Substitutions in a nanobody directed at a nitroreductase domain-containing protein

The target, a nitroreductase domain-containing protein: MPDIFDVLSERRSIRSYTGEEVSEDHLNIILEAACSAPSAGNLQAYEIVVVRDPDRKKLLARASYNQNFMINASVHLVFLSVPQRSSTRYGRRGAELYSLQDATIAATFAMLAAHALGYGTCWIGAFDDSKVMEVVKAPPDRRPVAIIVIGKTREVERPTRRRKMESFVFSEVHGAPFVHKPTMPKLLREGC

The starting nanobody: QVQLVESGGGLVQAGGSLRLACIASGRSFSDYNMAWFRQAPGKEREFVAAIGSFLGRPYYGESVKGRFTISRDNAKNTVYLQMNRLKPEDTAVYFCAARPSSSPGRNFGGYYDFWGQGTQVTVSS

Co-folded model of the target and the binder:
Amino acid sequence: MPDIFDVLSERRSIRSYTGEEVSEDHLNIILEAACSAPSAGNLQAYEIVVVRDPDRKKLLARASYNQNFMINASVHLVFLSVPQRSSTRYGRRGAELYSLQDATIAATFAMLAAHALGYGTCWIGAFDDSKVMEVVKAPPDRRPVAIIVIGKTREVERPTRRRKMESFVFSEVHGAPFVHKPTMPKLLREGC
Amino acid sequence: QVQLVESGGGLVQAGGSLRLACIASGRSFSDYNMAWFRQAPGKEREFVAAIGSFLGRPYYGESVKGRFTISRDNAKNTVYLQMNRLKPEDTAVYFCAARPSSSPGRNFGGYYDFWGQGTQVTVSS
Repeated sequence: MPDIFDVLSERRSIRSYTGEEVSEDHLNIILEAACSAPSAGNLQAYEIVVVRDPDRKKLLARASYNQNFMINASVHLVFLSVPQRSSTRYGRRGAELYSLQDATIAATFAMLAAHALGYGTCWIGAFDDSKVMEVVKAPPDRRPVAIIVIGKTREVERPTRRRKMESFVFSEVHGAPFVHKPTMPKLLREGC
Repeated sequence: QVQLVESGGGLVQAGGSLRLACIASGRSFSDYNMAWFRQAPGKEREFVAAIGSFLGRPYYGESVKGRFTISRDNAKNTVYLQMNRLKPEDTAVYFCAARPSSSPGRNFGGYYDFWGQGTQVTVSS
């Protein structure tokens, strides 16, 4: 199994899937990885809808502005934030920020675990929230945060460029240069 | 611009029924999520029901679940609220609301872009 730095350096957004199934054991491991994510107050203010039904996947692709490559991914994990679970303890900040962070971190852990198991993944952030809610029959107070599509792929994607490190990393105060020394080559993208 | 006009309000005895209608003018009614809210005197506006534009899925507030039914007729640009087994606490001004389905970050119980002027529903004991 690849180490964490292999996963971080090699993960790509995959938009071509074979249609082959993700095994039940692997799906369980991916969900367990999501569950291990940190959350504000350990509240886990998120829910995950596991979608494998072909017709529902077609509806999710339509709800995601017709990103039809999604249809051939074996599994869609729809991450919903649960604002009230966090706001009961943290008020407005829980509802507006912490629950969004909780769902986002859990989705990230799931995506990285799926890559570590040898699957392609794509983070879908471009969708119509209300349509996604209709497809998965979400209660009205839930908010879709991300859809992670997971499946077997033969696609190999090139690493994408990244912003120059000093354009977004600062020392002590915003705008003060942080001097980056290249250290782990496999994590370095073109442009850094 | 979408204009929304409610009708069907009135006085009814407890246990009775009313059917509210909201007629939308303007283009693309079928692309709008539609909702009903209500506001009793001295209280905050309360979510009652919504119906999605994509699959027509209805959503209900807890206080009306099982008693109220929302529906839509895209051919008539109309959304309906069938209110059964009415109680005195259902007394309020009922507002129709609309928003485009395309806006990210919105849920069905959140903010709506267009509102009607409201129709009074009074339930006597």

The site combined a helical patch of the target, including Leu59, Arg62 and Asp129 to Val135, with the stretch from Pro140 to Arg143. The nanobody's CDR2 set Phe54 and Leu55 against the helices and offered backbone hydrogen bonds to target Glu134. CDR3 ran past target Asp128 and Ser130 toward Pro140, while Asn33 of CDR1 hydrogen-bonded to target Ser130.

Numbering is sequential along each chain, not by an antibody scheme. All structures and outcomes here were computed rather than measured.

Trial 1. The pair p.Gly105Phe and p.Gly109Ala was evaluated for its effect on binding, and the prediction was strongly favorable. Gly105 in CDR3 had made backbone hydrogen bonds to target Asp129 and Arg143; the new ring instead lay against target Met133 and Pro140. The pose shifted, and binder Ser101 and Ser102 gained main-chain bonds to target Ser130 and Asp129. Ala109 made no lasting contact, so burial of the ring seemed the likelier cause, though it was not isolated. This became the baseline.

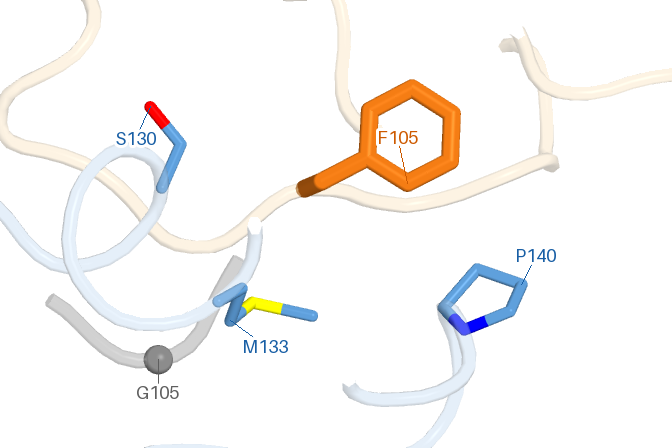
The p.Gly105Phe site, with the old binder laid onto the new pose, the old side chain gray, the new one orange, and target Ser130, Met133 and Pro140 blue. Here and below, any dashes link polar atoms that lie close in one sampled model; a bond that most other predictions lack is treated as absent in the text.

Trial 2. With p.Pro104Tyr, p.Arg106Leu and p.Asn107Ser, the variant was predicted to bind much more weakly than the baseline. Tyr104 and Ser107 kept their predecessors' partners. Leu106 traded arginine's hydrogen bonds to the target backbone for contact with Met133 and a main-chain bond to Pro140. Binder Ser101 lost target Lys131 and Ser102 lost its bond to target Asp129, suggesting a less well seated loop.

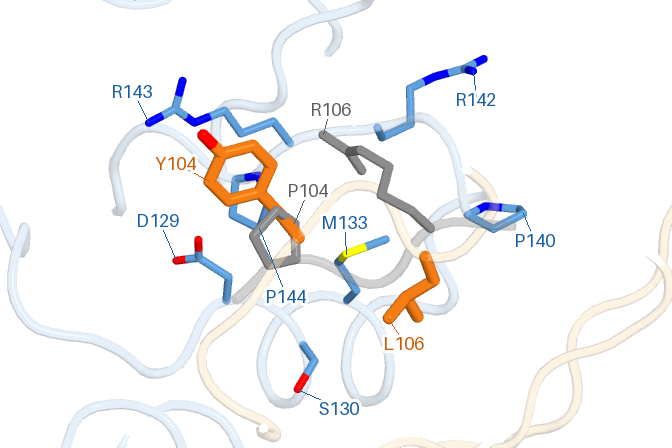
The p.Pro104Tyr and p.Arg106Leu sites with target Asp129, Met133, Pro140 and Arg143.

Trial 3. Set against the baseline, p.Pro104Trp with p.Phe105Trp gave far inferior predicted binding. Trp104 reached beyond proline's partners, target Asp129 and Arg143, to Pro83, Asp141 and Arg142, while Trp105 kept target Met133 but left Pro140. Binder Ser101 and Ser103 lost their main-chain pairing with target Ser130. Adjacent indoles may have covered more surface at the cost of prying that segment away.

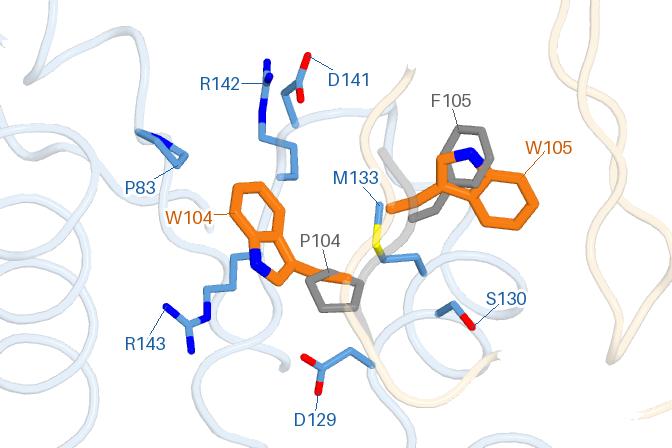
The p.Pro104Trp and p.Phe105Trp sites with target Pro83, Asp129, Met133 and Asp141 to Arg143.

Trial 4. For p.Leu55Asn, p.Ser101Lys and p.Ser103Lys, the predicted effect on binding was strongly unfavorable. The nanobody could not be placed reliably, so only the old contacts offered clues. Leu55 had rested against target Leu59, Glu134 and Val135, and both serines had bonded to the backbone of target Ser130. Lost hydrophobic contact and crowding by long, charged side chains were both plausible causes.

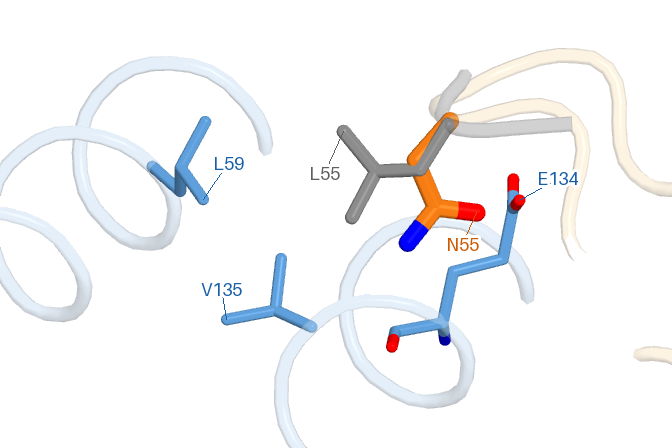
The p.Leu55Asn site, with the variant laid onto the earlier pose, beside target Leu59, Glu134 and Val135.

Trial 5. With p.Arg57Thr, p.Arg99Gln and p.Arg106Phe, the variant was predicted to bind more tightly than the baseline. Arg106 had bonded to the target backbone but sat near the like charge of target Arg143. Phenylalanine removed that charge and spread over target Ser130, Met133, Glu134 and Pro140, a plausible fit for a nonpolar ring. Its neighbor Phe105 left target Met133 and gained Pro83. Thr57 gave up arginine's contacts with target Lys137 and Ala138 and added a side-chain hydrogen bond to Glu134; position 99 stayed out of contact. All three substitutions were carried forward, their separate contributions unknown.

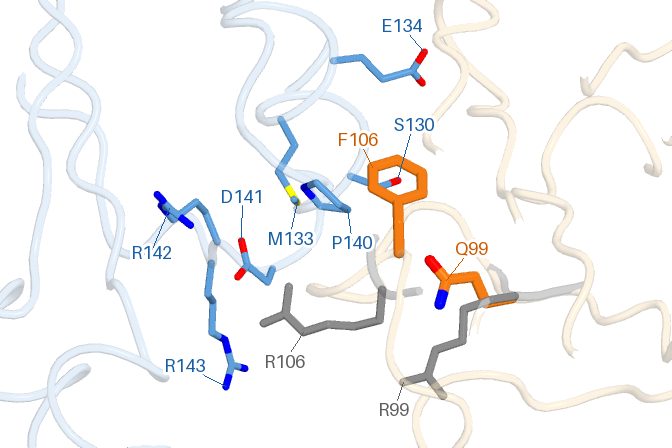
The p.Arg106Phe and p.Arg99Gln sites with target Ser130, Met133, Glu134, Pro140 and Arg143.

Trial 6. The p.Gly52Leu and p.Ser102Gly variant was compared with the baseline, and its modelled binding was far inferior. Both positions had only grazed the target; now Leu52 pressed against target Glu134 and Gly102 bonded to target Asp129 and Ser130. However, binder Ser53 lost its backbone bond to target Glu134, and Ser101 lost its hold on target Asp128. The new contacts apparently displaced more useful ones.

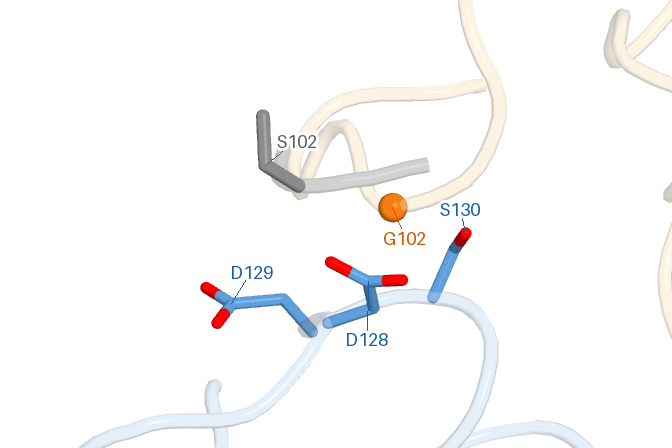
The p.Ser102Gly site with target Asp128, Asp129 and Ser130.

Trial 7. The combination of p.Ser101Lys, p.Ser103Lys and p.Phe105Trp was assessed, and the computed effect was strongly unfavorable. Ser101 had engaged the target from Asp128 to Lys131, whereas Lys101 held nothing consistently, despite the nearby acids. Lys103 lost the main-chain bond to target Ser130. Trp105 stayed against target Pro83 and Asp141 and hydrogen-bonded to the backbone there, so the lysines looked the likelier liability.

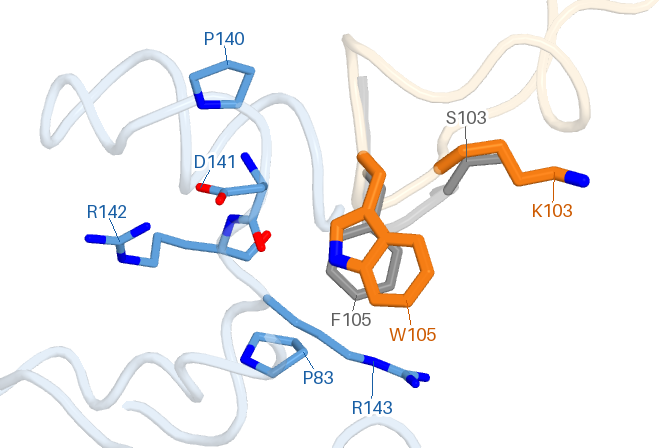
The p.Phe105Trp and p.Ser103Lys sites with target Pro83 and Pro140 to Arg143.

Trial 8. With p.Gly52Thr and p.Phe106Thr, binding was predicted to be much weaker than the baseline's. No dependable model of the complex emerged. Threonine would probably cover little of the surface around target Met133 and Pro140 that Phe106 had occupied, and a branched residue at binder position 52 might crowd target Glu134, but neither idea could be checked.

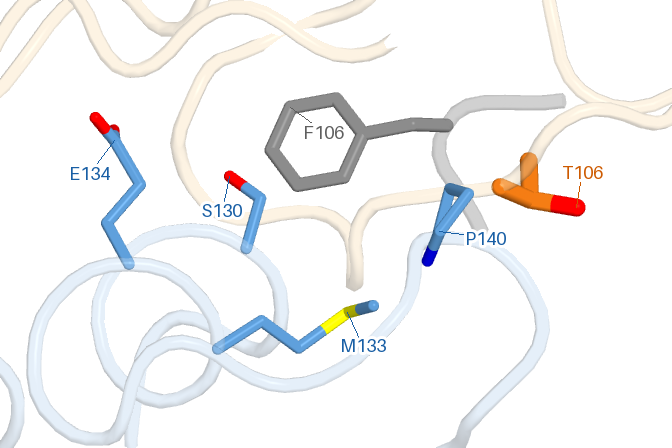
The p.Phe106Thr site, with the variant laid onto the earlier pose, beside target Ser130, Met133, Glu134 and Pro140.

Trial 9. Set against the baseline, p.Gly56Asn, p.Phe105Asn and p.Asn107His gave inferior predicted binding. Asn56 kept the backbone bond to target Glu134, and His107 stayed against target Pro140 and Asp141. The conspicuous change was at 105, where the small amide abandoned the ring's seat against target Pro83 and Asp141 to Arg143. Binder Pro104 also came off target Asp129, suggesting that the ring had helped position its neighbor.

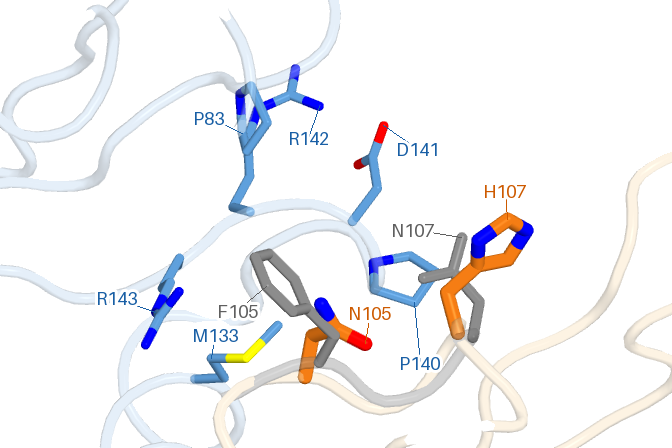
The p.Phe105Asn and p.Asn107His sites with target Pro83, Met133 and Pro140 to Arg143.

Trial 10. For p.Phe54Trp, p.Thr57His and p.Asn107Ala, the binding prediction was strongly unfavorable. Trp54 added target Ala63 to phenylalanine's contacts, and Ala107 remained against target Pro140 and Asp141. His57 reached target Lys137 but lacked threonine's side-chain bond to Glu134. As in trial 6, binder Ser53 and Ser101 lost their bonds to target Glu134 and Asp128, perhaps because extra bulk in CDR2 disturbed both loops.

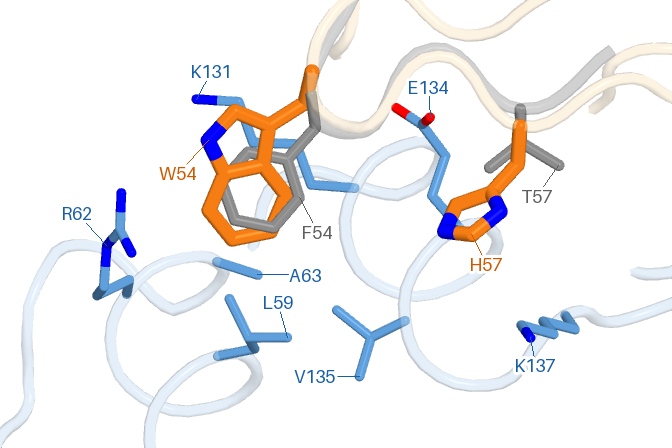
The p.Phe54Trp and p.Thr57His sites with target Leu59, Arg62, Ala63, Glu134 and Lys137.

Trial 11. With p.Asn33Asp and p.Gln99Lys, the variant was predicted to bind more tightly than the baseline. Asp33 kept asparagine's hydrogen bond to target Ser130 while bringing a like charge near Glu134. Lys99 only brushed target Ser130, where glutamine had made no stable contact. These contacts did not explain the gain, although the new opposite charges might have stabilized each other. Both substitutions entered the baseline.

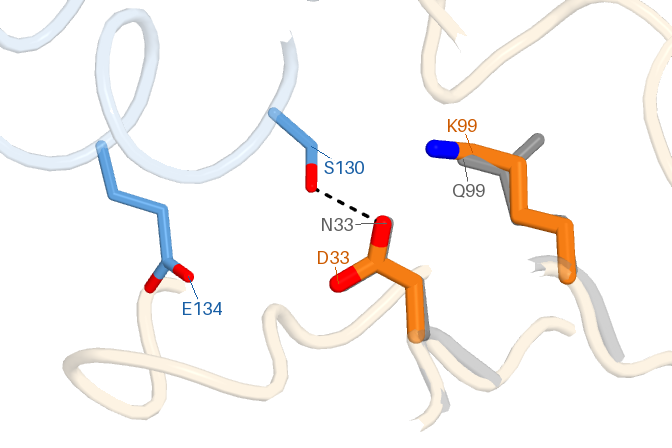
The p.Asn33Asp and p.Gln99Lys sites with target Ser130 and Glu134.

Trial 12. The p.Phe54Ile and p.Leu55Arg variant was set against the baseline, and its computed binding was far inferior. Its position on the target was too uncertain to interpret. Phe54 had lain among target Leu59, Arg62, Lys131 and Val135, with binder Leu55 alongside. That patch is hydrophobic with basic edges, so removing the ring and adding a positive charge could each have hurt.

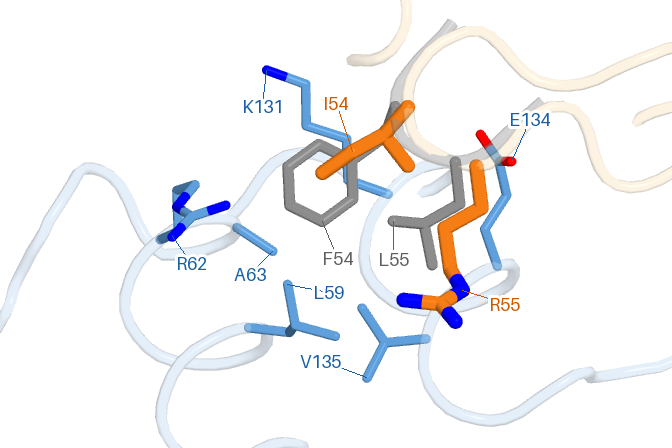
The p.Phe54Ile and p.Leu55Arg sites with target Leu59, Arg62, Lys131, Glu134 and Val135.

Trial 13. The pair p.Lys99Gln and p.Phe105Gly was evaluated, and the predicted effect was strongly unfavorable. Gln99 lost only a glancing contact with target Ser130. Gly105 vacated the surface formed by target Pro83 and Asp141 to Arg143, and binder Pro104 again left target Asp129. The resemblance to trial 9 pointed to the missing ring, though losing the lysine may also have mattered.

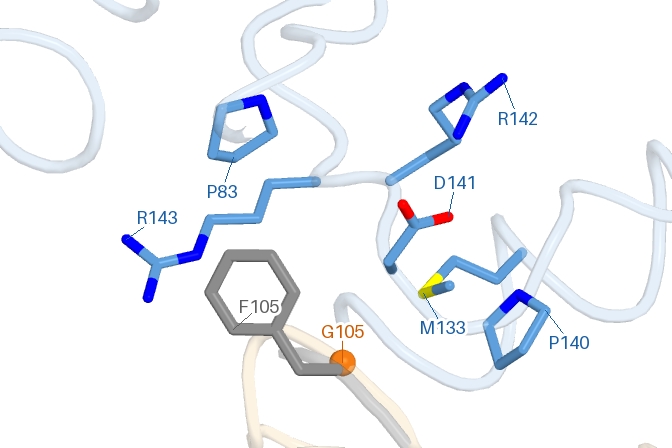
The p.Phe105Gly site with target Pro83, Met133 and Pro140 to Arg143.

Trial 14. With p.Gly52Trp and p.Phe54Tyr, expected binding was much weaker than the baseline's. Trp52 met target Met133 and Glu134, where glycine had hardly made contact. Tyr54 retained the ring contacts and added hydrogen bonds to target Arg62 and the Leu59 backbone. Yet binder Ser53 again lost its bond to target Glu134. Together with trials 6 and 8, this suggested little room for a side chain at 52, although that position never changed alone.

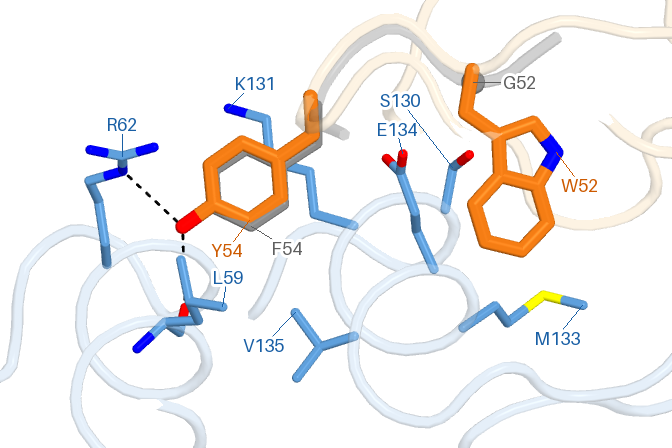
The p.Phe54Tyr and p.Gly52Trp sites with target Leu59, Arg62, Met133 and Glu134.

Trial 15. Set against the baseline, p.Thr57Val with p.Pro58Thr gave essentially indistinguishable predicted binding. Valine, similar to threonine in shape, kept the backbone bond and close contact with target Glu134 but lacked the hydroxyl's hydrogen bond, which therefore seemed dispensable. Binder position 58 engaged the target in neither form. The baseline was retained.

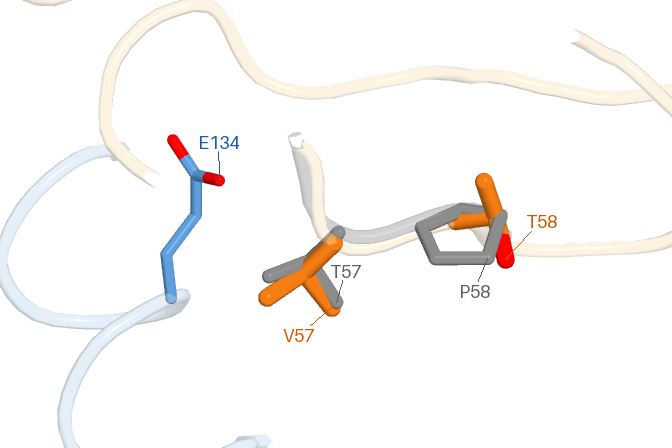
The p.Thr57Val and p.Pro58Thr sites with target Glu134.

Trial 16. For p.Ser53Asn and p.Phe106Tyr, the computed effect on binding was strongly unfavorable. Asn53 preserved the backbone bond to target Glu134. Tyr106 gained a hydrogen bond to the backbone of target Ser130 but lost contact with Glu134, and binder Asn107 slipped off target Asp141. Accommodating the hydroxyl may have displaced the ring, though such modest changes hardly accounted for so large a loss.

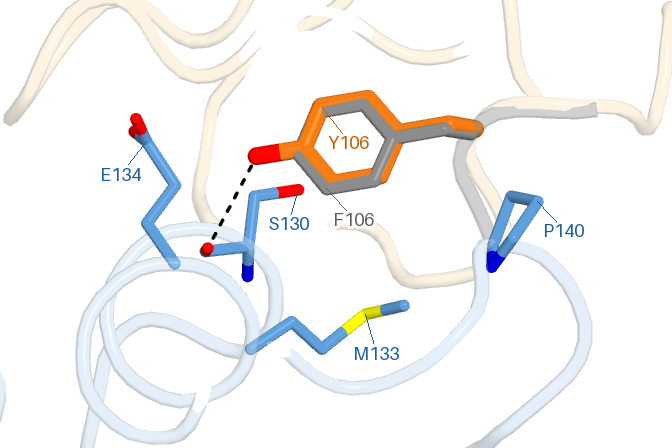
The p.Phe106Tyr site with target Ser130, Met133, Glu134 and Pro140.

Trial 17. With p.Asp33Pro and p.Phe108Leu, variant and baseline were predicted to bind about equally. Pro33 removed both the hydrogen bond to target Ser130 and the like charge near Glu134; neither residue at binder position 108 held the target. Binder Lys99 and Ser103 picked up bonds to target Ser130 while binder Ser101 lost some contacts, so gains and losses may have cancelled. Neither substitution was kept.

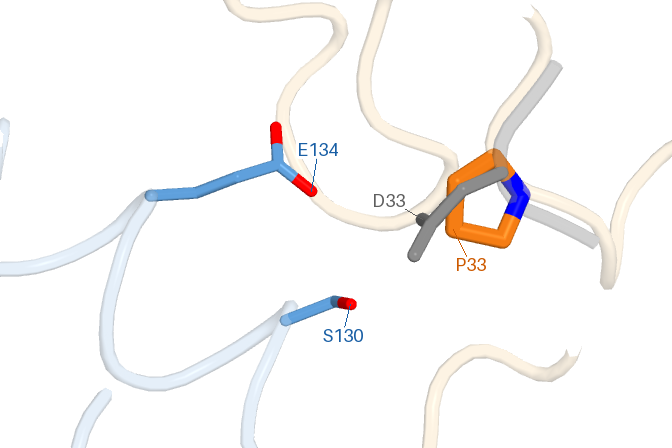
The p.Asp33Pro site with target Ser130 and Glu134.

Trial 18. The p.Ser101Ile, p.Phe105Tyr and p.Phe106Tyr variant was compared with the baseline, and its predicted binding was inferior. Ile101 preserved the main-chain bonds but lost serine's hydrogen bond to target Asp128 and its contact with Lys131. Tyr105 kept phenylalanine's partners, while Tyr106 behaved as in trial 16, and binder Ser53 lost its bond to target Glu134. Any of these losses could have contributed, and the baseline stood.

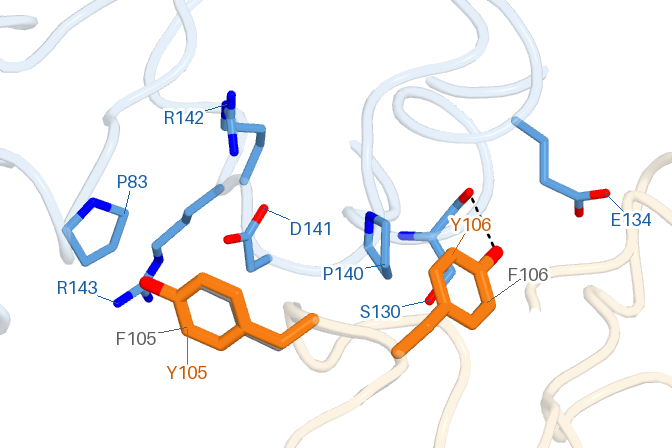
The p.Phe105Tyr and p.Phe106Tyr sites with target Pro83, Ser130, Glu134 and Pro140 to Arg143.

The best design overall came from trial 11 and differed from the start by p.Asn33Asp, p.Arg57Thr, p.Arg99Lys, p.Gly105Phe, p.Arg106Phe and p.Gly109Ala. Its interface was modelled with confidence, and its predicted binding was far better than the starting nanobody's.

Its sequence: QVQLVESGGGLVQAGGSLRLACIASGRSFSDYDMAWFRQAPGKEREFVAAIGSFLGTPYYGESVKGRFTISRDNAKNTVYLQMNRLKPEDTAVYFCAAKPSSSPFFNFAGYYDFWGQGTQVTVSS

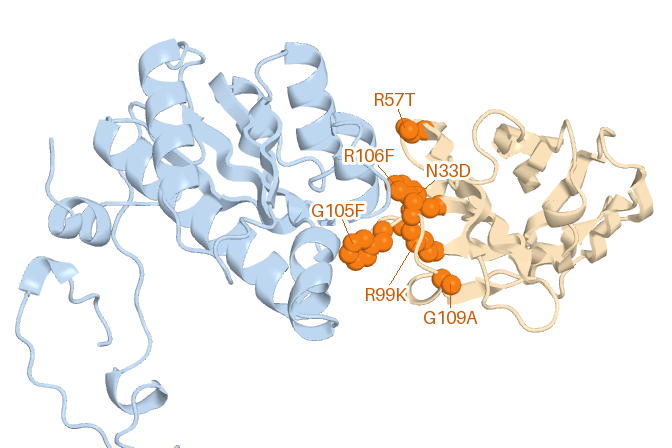
The whole final complex, with the target pale blue, the binder pale orange and the side chains that differ from the start as orange spheres.

The predictions favored a binder built around three phenylalanines: Phe54, with Leu55 beside it, on the helical patch around target Leu59 and Val135; Phe105 against target Pro83 and Asp141 to Arg143; and Phe106 across target Met133 and Pro140. Around these they favored compact residues that let the backbone hydrogen-bond. In CDR2 that meant glycine at 52 and threonine or valine at 57, flanking the segment that held target Glu134. In CDR3 it meant Ser101 against target Asp128 to Lys131, with Pro104 and Asn107 flanking the rings. Binder Asp33 and Lys99 were favored as a pair, while positions 33, 58 and 108 tolerated the alternatives tried.

Because substitutions always came in groups, the things to avoid remained inferences: a side chain at binder position 52, lysines at 101 and 103, polar or charged residues at 55, and replacement of the phenylalanines, even by other aromatics. Added contacts did not improve predicted binding when they came at the expense of the hydrogen bonds to target Glu134 or Asp128 to Ser130.